# Substitutions in a minibinder against a bacterial DUF2383 protein

The binder covered a largely helical surface of the target, a bacterial DUF2383 domain-containing protein. Aromatic and aliphatic side chains there were interspersed with glycines and alanines and bordered by arginines.

Target sequence: MIATDPTIDICNELLRGEVSAVETYTQAIEAFDDNRVDLELERIRGNHQQNVYELQKLAAELGAEPSTGSGVWGGFVQALEGAATLFGESPALRILQAGESHGISQYENALANEDVTPEFKTLIRKTLLPHLSTHLIELQQRRDRVN

Starting binder sequence: SEGKKKMKAIIDKAQKKVKENKAKGKPPEESKKVVKEAVDEALDVLENPPNSEFLEVMFLLFILLSLL

Predicted starting complex, target first:
Amino acid sequence: MIATDPTIDICNELLRGEVSAVETYTQAIEAFDDNRVDLELERIRGNHQQNVYELQKLAAELGAEPSTGSGVWGGFVQALEGAATLFGESPALRILQAGESHGISQYENALANEDVTPEFKTLIRKTLLPHLSTHLIELQQRRDRVN
Amino acid sequence: SEGKKKMKAIIDKAQKKVKENKAKGKPPEESKKVVKEAVDEALDVLENPPNSEFLEVMFLLFILLSLL
Repeated sequence: MIATDPTIDICNELLRGEVSAVETYTQAIEAFDDNRVDLELERIRGNHQQNVYELQKLAAELGAEPSTGSGVWGGFVQALEGAATLFGESPALRILQAGESHGISQYENALANEDVTPEFKTLIRKTLLPHLSTHLIELQQRRDRVN
Repeated sequence: SEGKKKMKAIIDKAQKKVKENKAKGKPPEESKKVVKEAVDEALDVLENPPNSEFLEVMFLLFILLSLL
């Protein structure tokens, strides 16, 4: 049955962040001046899409309606689009990396939250958070190559 | 926090300069340069260390970019 417990709110909060990641990587892939397929950014977006799927599944298992949009991340999505369009890859990569860092903080806060279920924490530790940790490193390596 | 105040000051200064450039009829390239420098400066602050005010700062950057 549908519950109003903190786990549902936290699940949807994280979901909104992951949806925004899918959106921003889509915009970055489209905006970067490269006629080749960007396999690195495509893979990173795919990891976020997988996280979206897992969080949607969890929300449904908890009896809740999964969030469908980026919500409070709207400014981040718009800032990424603007920066990528106007100034290109270097500032866009910096914004994407900052988004990954913020998402990591949100997952870490959920892991420290006593109201989050052990099952949710296991999903975070084994599947969701590791993707973002890896992305931080990959984005830094890419920034180093672009500069 | 000090990081948030610094980023807000960077963004506010850039917004003021863009408005002045437009009022003086300066080429759009002058405002683009001002915004680019402000974005770089704000991101320098944001990266050291992670900022709990991230979403608010990103909204402010969006508003600044929208002036272009």

All structures and outcomes were computed, so statements about binding are predictions without affinity measurements behind them.

In the starting model, the binder's second helix reached target F87, I95 and A98 and formed salt bridges with R94 and R143. Its third helix ran from target W73 and H102 past F76 and A79 to F87. Substitutions always refer to the binder, and each round was compared with the best design so far.

## The two contacting helices

Round 1 combined L46K and L61N, and the modelled interface deteriorated sharply. No reliable binding pose emerged. Binder L46 had rested on target A98 and L61 had grazed A79, so polar replacements may have suited these nonpolar sites poorly.

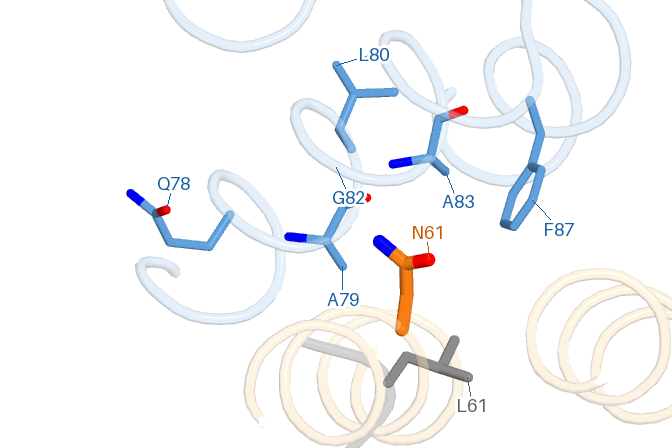
L61N, overlaid on the earlier pose near target A79, A83 and F87, with the old side chain gray, the new one orange and target residues blue. Each close-up shows one of several predicted models, with close polar atoms joined by dashes; the text counts only contacts that most of the models share.

In round 2, E47R, F59M and F62P were predicted to be very harmful. Binder E47's salt bridges with target R94 and R143 gave way to a positive charge beside R94, a likely source of repulsion. Proline could also have distorted the third helix, where L65 lost contact with target A83.

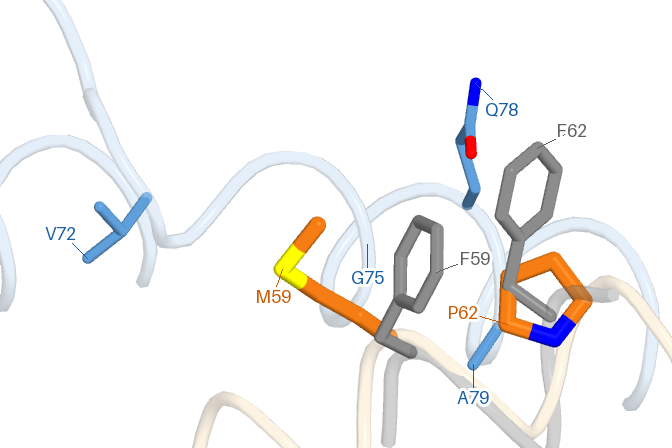
F62P and F59M beside target V72, G75, Q78 and A79.

Round 3 tested F62A alone, and the modelled interface improved. Alanine kept the ring's contacts with target Q78 and A79, while binder M58 gained one with I95. The smaller side chain may have let the helix settle more closely. F62A was carried forward.

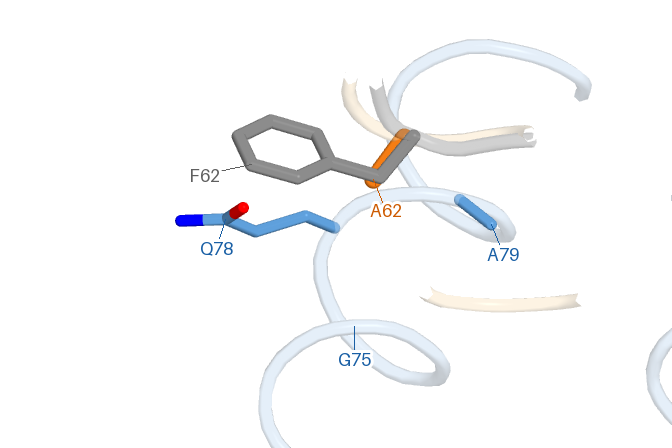
F62A beside target G75, Q78 and A79.

Round 4 paired E41K with D44V, which together were expected to hurt considerably. Valine gave up binder D44's salt bridge with target R94, and N51 lost a hydrogen bond to target S105. Position 41 made no stable target contact in either form.

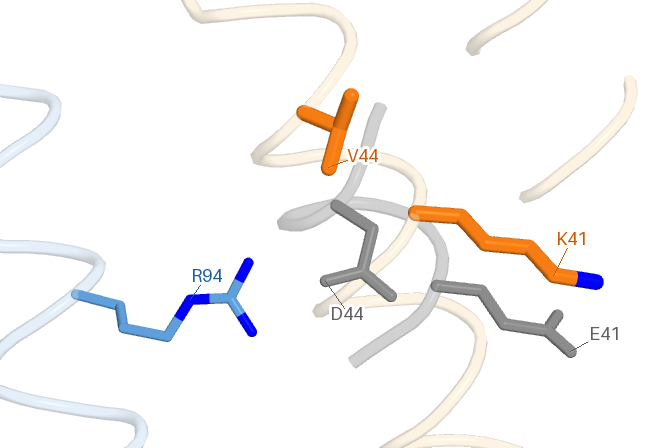
D44V and E41K, with target R94.

## The surface from target W73 to F87

With K32R, D40N and M58Q in round 5, the modelled interface deteriorated markedly. Binder residue 32 lost its hydrogen bond to the target L86 backbone, and residue 40's salt bridge with R94 became a hydrogen bond. Q58 hydrogen-bonded to the target F76 backbone but left I95, trading away nonpolar contact.

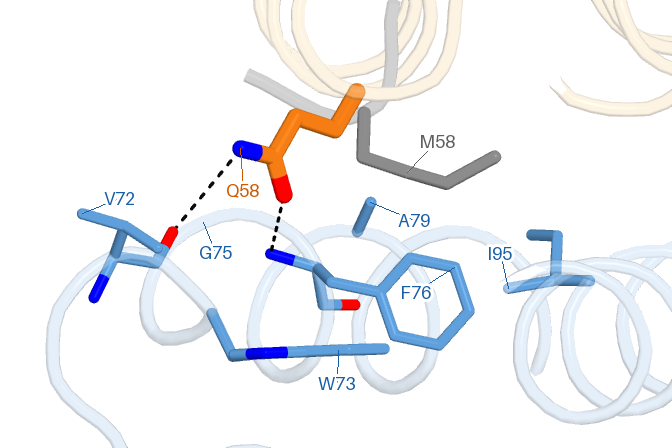
M58Q among target G75, F76, A79 and I95.

V39Y, M58L and A62M, in round 6, were predicted to be strongly harmful. The tyrosine added contacts with target A79, A83, F87 and I95, yet L58 lost I95 and binder L55 lost V72 and W73. Added bulk may have pushed the third helix out of place.

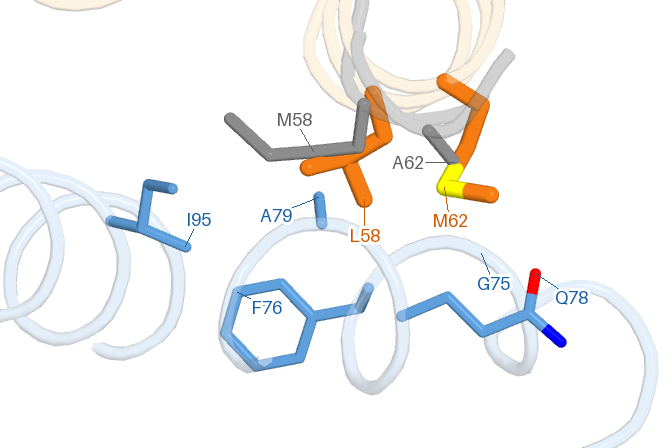
A62M and M58L near target F76, Q78, A79 and I95.

Round 7 introduced E47R, F54L and A62S, a set expected to hurt greatly. The model gave no dependable pose. Binder F54 had spanned target W73, F76, A98, G99 and H102, an area leucine probably could not cover, although the charge reversal at 47 was also suspect.

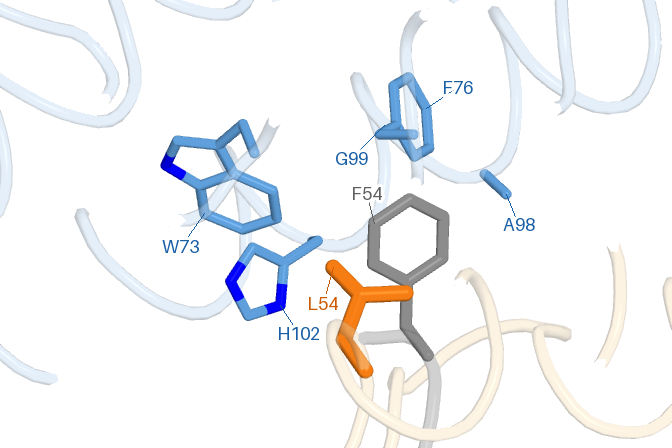
F54L among target W73, F76, A98, G99 and H102.

## The edge around target R94

The modelled interface deteriorated severely in round 8, with L43Y, N51D and F59W. The binder's placement became uncertain. Binder L43 had lain against target R94 and I95, where tyrosine may have been too large, and N51 had hydrogen-bonded to S101 and S105.

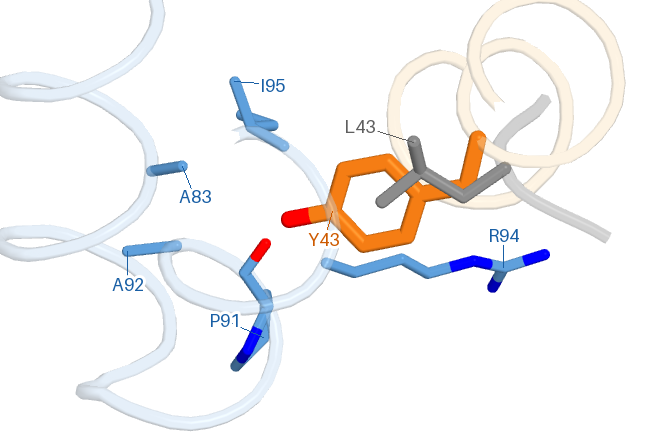
L43Y near target P91, R94 and I95.

E47W, alone in round 9, was predicted to be harmful. Tryptophan found no lasting contact to replace the salt bridges with target R94 and R143, and binder M58 lost I95. This suggested that the acidic group was useful beside the arginines.

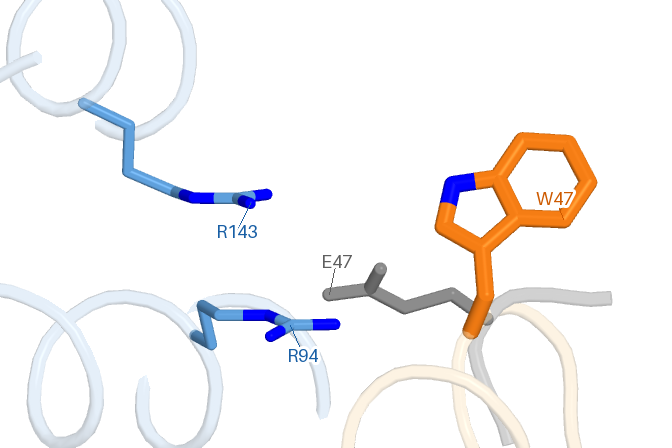
E47W with target R94 and R143.

## From target F87 to H102

Round 10 brought V35N, K36R and M58I, which were expected to hurt substantially. N35 only brushed target F87, and binder K32 lost both F87 and the L86 backbone, although V39 gained F87. I58 exchanged target I95 for A79. A polar residue at 35 may have loosened the packing around F87.

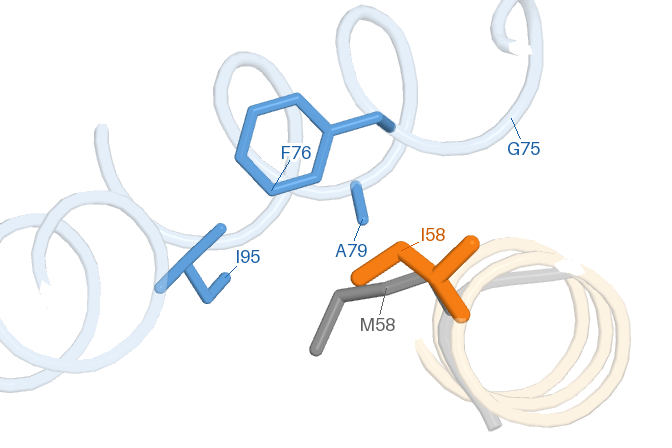
M58I near target F76, A79 and I95.

In round 11, K36M, D44Y and F54S were predicted to be highly harmful. No credible pose was found. Serine removed the ring that had lain between target W73 and H102, a plausible cause, but the salt-bridging aspartate at 44 was removed too.

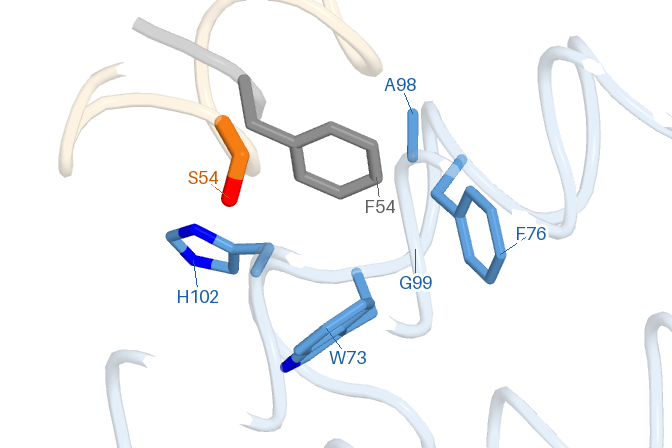
F54S, overlaid on the earlier pose among target W73, F76, A98 and H102.

Round 12 combined D44V, P49A and E56T, and the modelled interface improved. The contacts did not explain why. Binder residues 49 and 56 had no steady target partner, and M58 gained target A79, but F54 lost F76. Salt bridges from binder residues 40 and 44 to R94, and from E47 to R143, disappeared. All three substitutions were kept, so D44V had not by itself ruled out improvement in round 4.

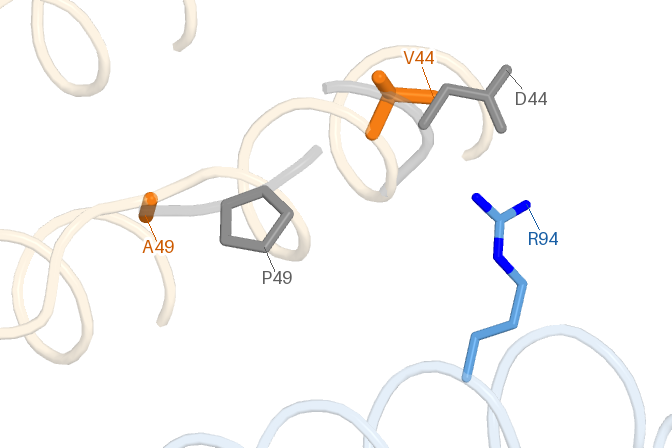
D44V and P49A, with target R94.

E47D, F54M and L68Q followed in round 13 and were expected to hurt badly. Aspartate preserved the salt bridge with target R94, but M54 lost W73 and Q68 lost L86. Binder K32 and V35 also left target F87, suggesting weaker nonpolar packing at both ends of the site.

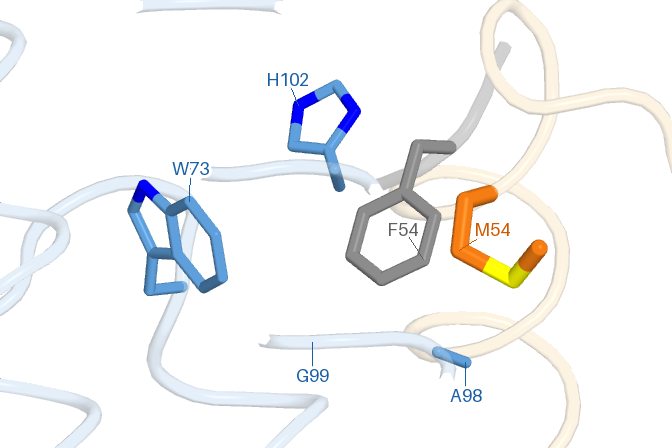
F54M near target W73, A98 and H102.

## The third helix and its target partners

With L55F and L68Q in round 14, the modelled interface deteriorated. F55 kept target V72 and W73 and added H102, while binder F54 regained F76. Glutamine in the binder's terminal loop again lost target L86, which may have outweighed those gains.

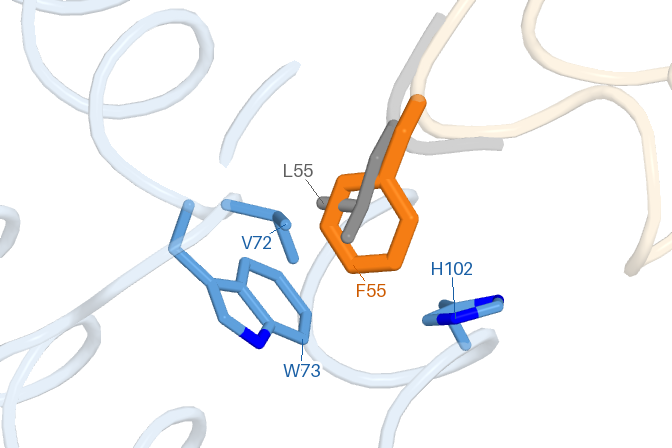
L55F beside target V72, W73 and H102.

Round 15 tested L61R alone, and it was predicted to be severely harmful. The binder no longer had a well-defined pose. L61 had sat against target A79 and I95, so arginine probably forced a long, charged side chain into a nonpolar site.

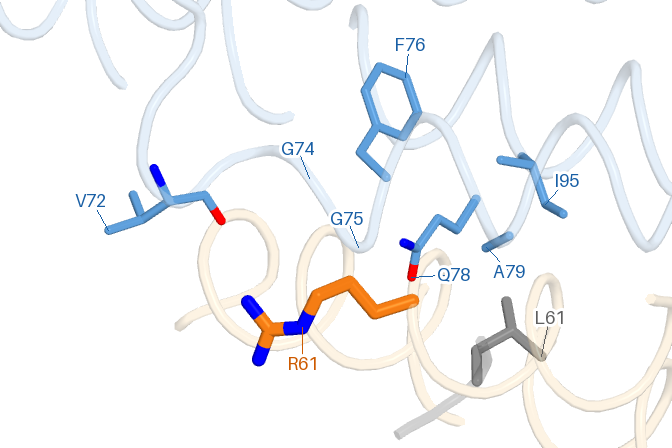
L61R, overlaid on the earlier pose near target F76, A79 and I95.

Round 16 made K36P, L46V and L55Y, and the modelled interface deteriorated steeply. Y55 formed hydrogen bonds with target E13 and W73, but the shorter V46 scarcely reached A98. Binder K32 lost target L86 and F87, possibly because proline disturbed the second helix.

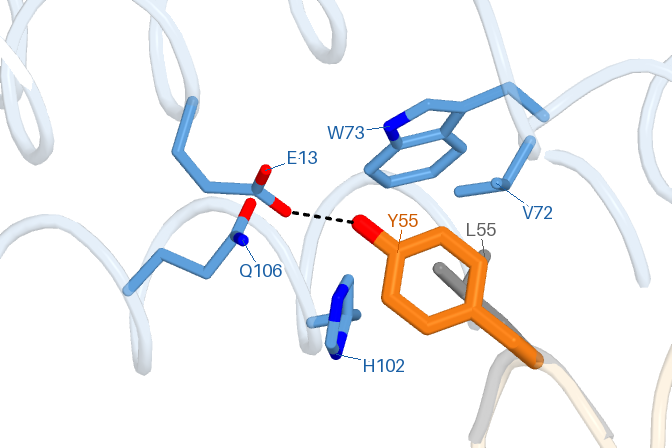
L55Y near target E13, V72, W73 and H102.

M58A and F59H, in round 17, were expected to help. A58 kept target F76 but gave up A79 and I95, while H59 grazed G75 as phenylalanine had. Binder F54 gained target F76 and G99, and L46 gained I95. Less bulk at 58 may have let these residues approach, though the substitutions were not separated. Both were retained.

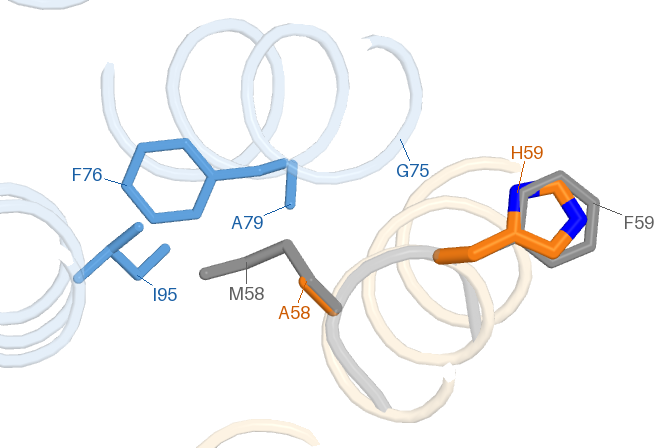
M58A and F59H near target G75, F76, A79 and I95.

Round 18 tested N51L, which was predicted to be harmless but no better. Leucine kept target H102 and added S105, while binder L46 lost I95, changes that may have offset each other. N51 was kept.

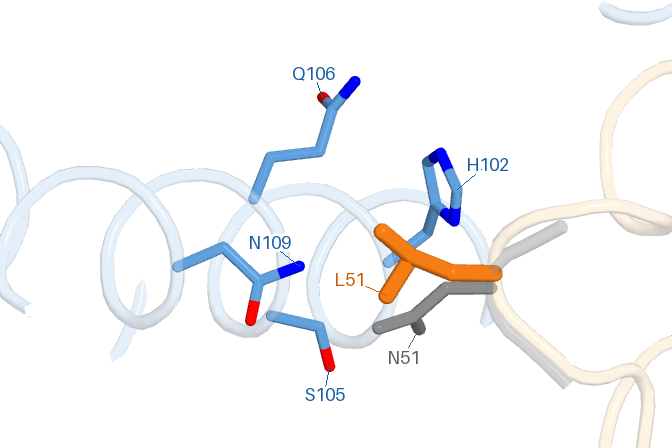
N51L near target H102, S105 and N109.

## The complete interface

The best design overall came from round 17 and carried D44V, P49A, E56T, M58A, F59H and F62A. Its modelled interface was confidently placed and much improved over the start.

Final binder sequence: SEGKKKMKAIIDKAQKKVKENKAKGKPPEESKKVVKEAVDEALVVLENAPNSEFLTVAHLLAILLSLL

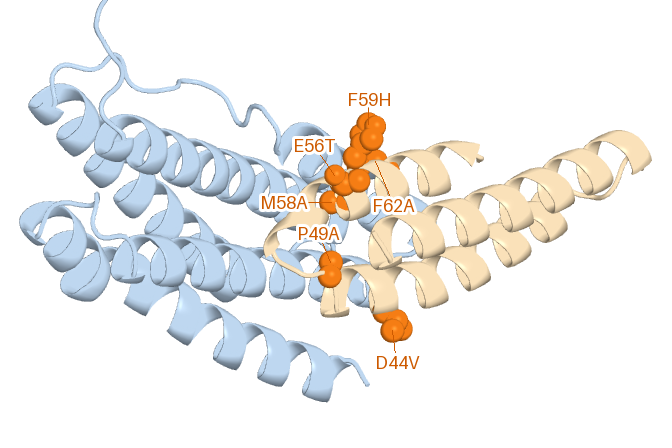
The final complex, with the target pale blue, the binder pale orange and side chains that differ from the start as orange spheres.

The predictions favored a mostly nonpolar binding face. Binder F54 provided an aromatic ring between target W73, F76 and H102, with L55 on V72 and W73. Leucines at binder positions 43, 46, 61 and 65 covered the patch around target A79, A83, I95 and A98, while K32, V35, K36 and L68 enclosed target L86 and F87. Alanine was favored at binder position 62 and, alongside H59, at 58. An acidic residue at 47 suited target R94, whereas the other salt bridges were dispensable in the best design.

The predictions argued most directly against arginine at binder position 61 and tryptophan at 47. Positive charge beside target R94, prolines within the contacting helices, loss of the ring at 54 and polar residues on the nonpolar patches also looked best avoided, although that evidence came from combined substitutions.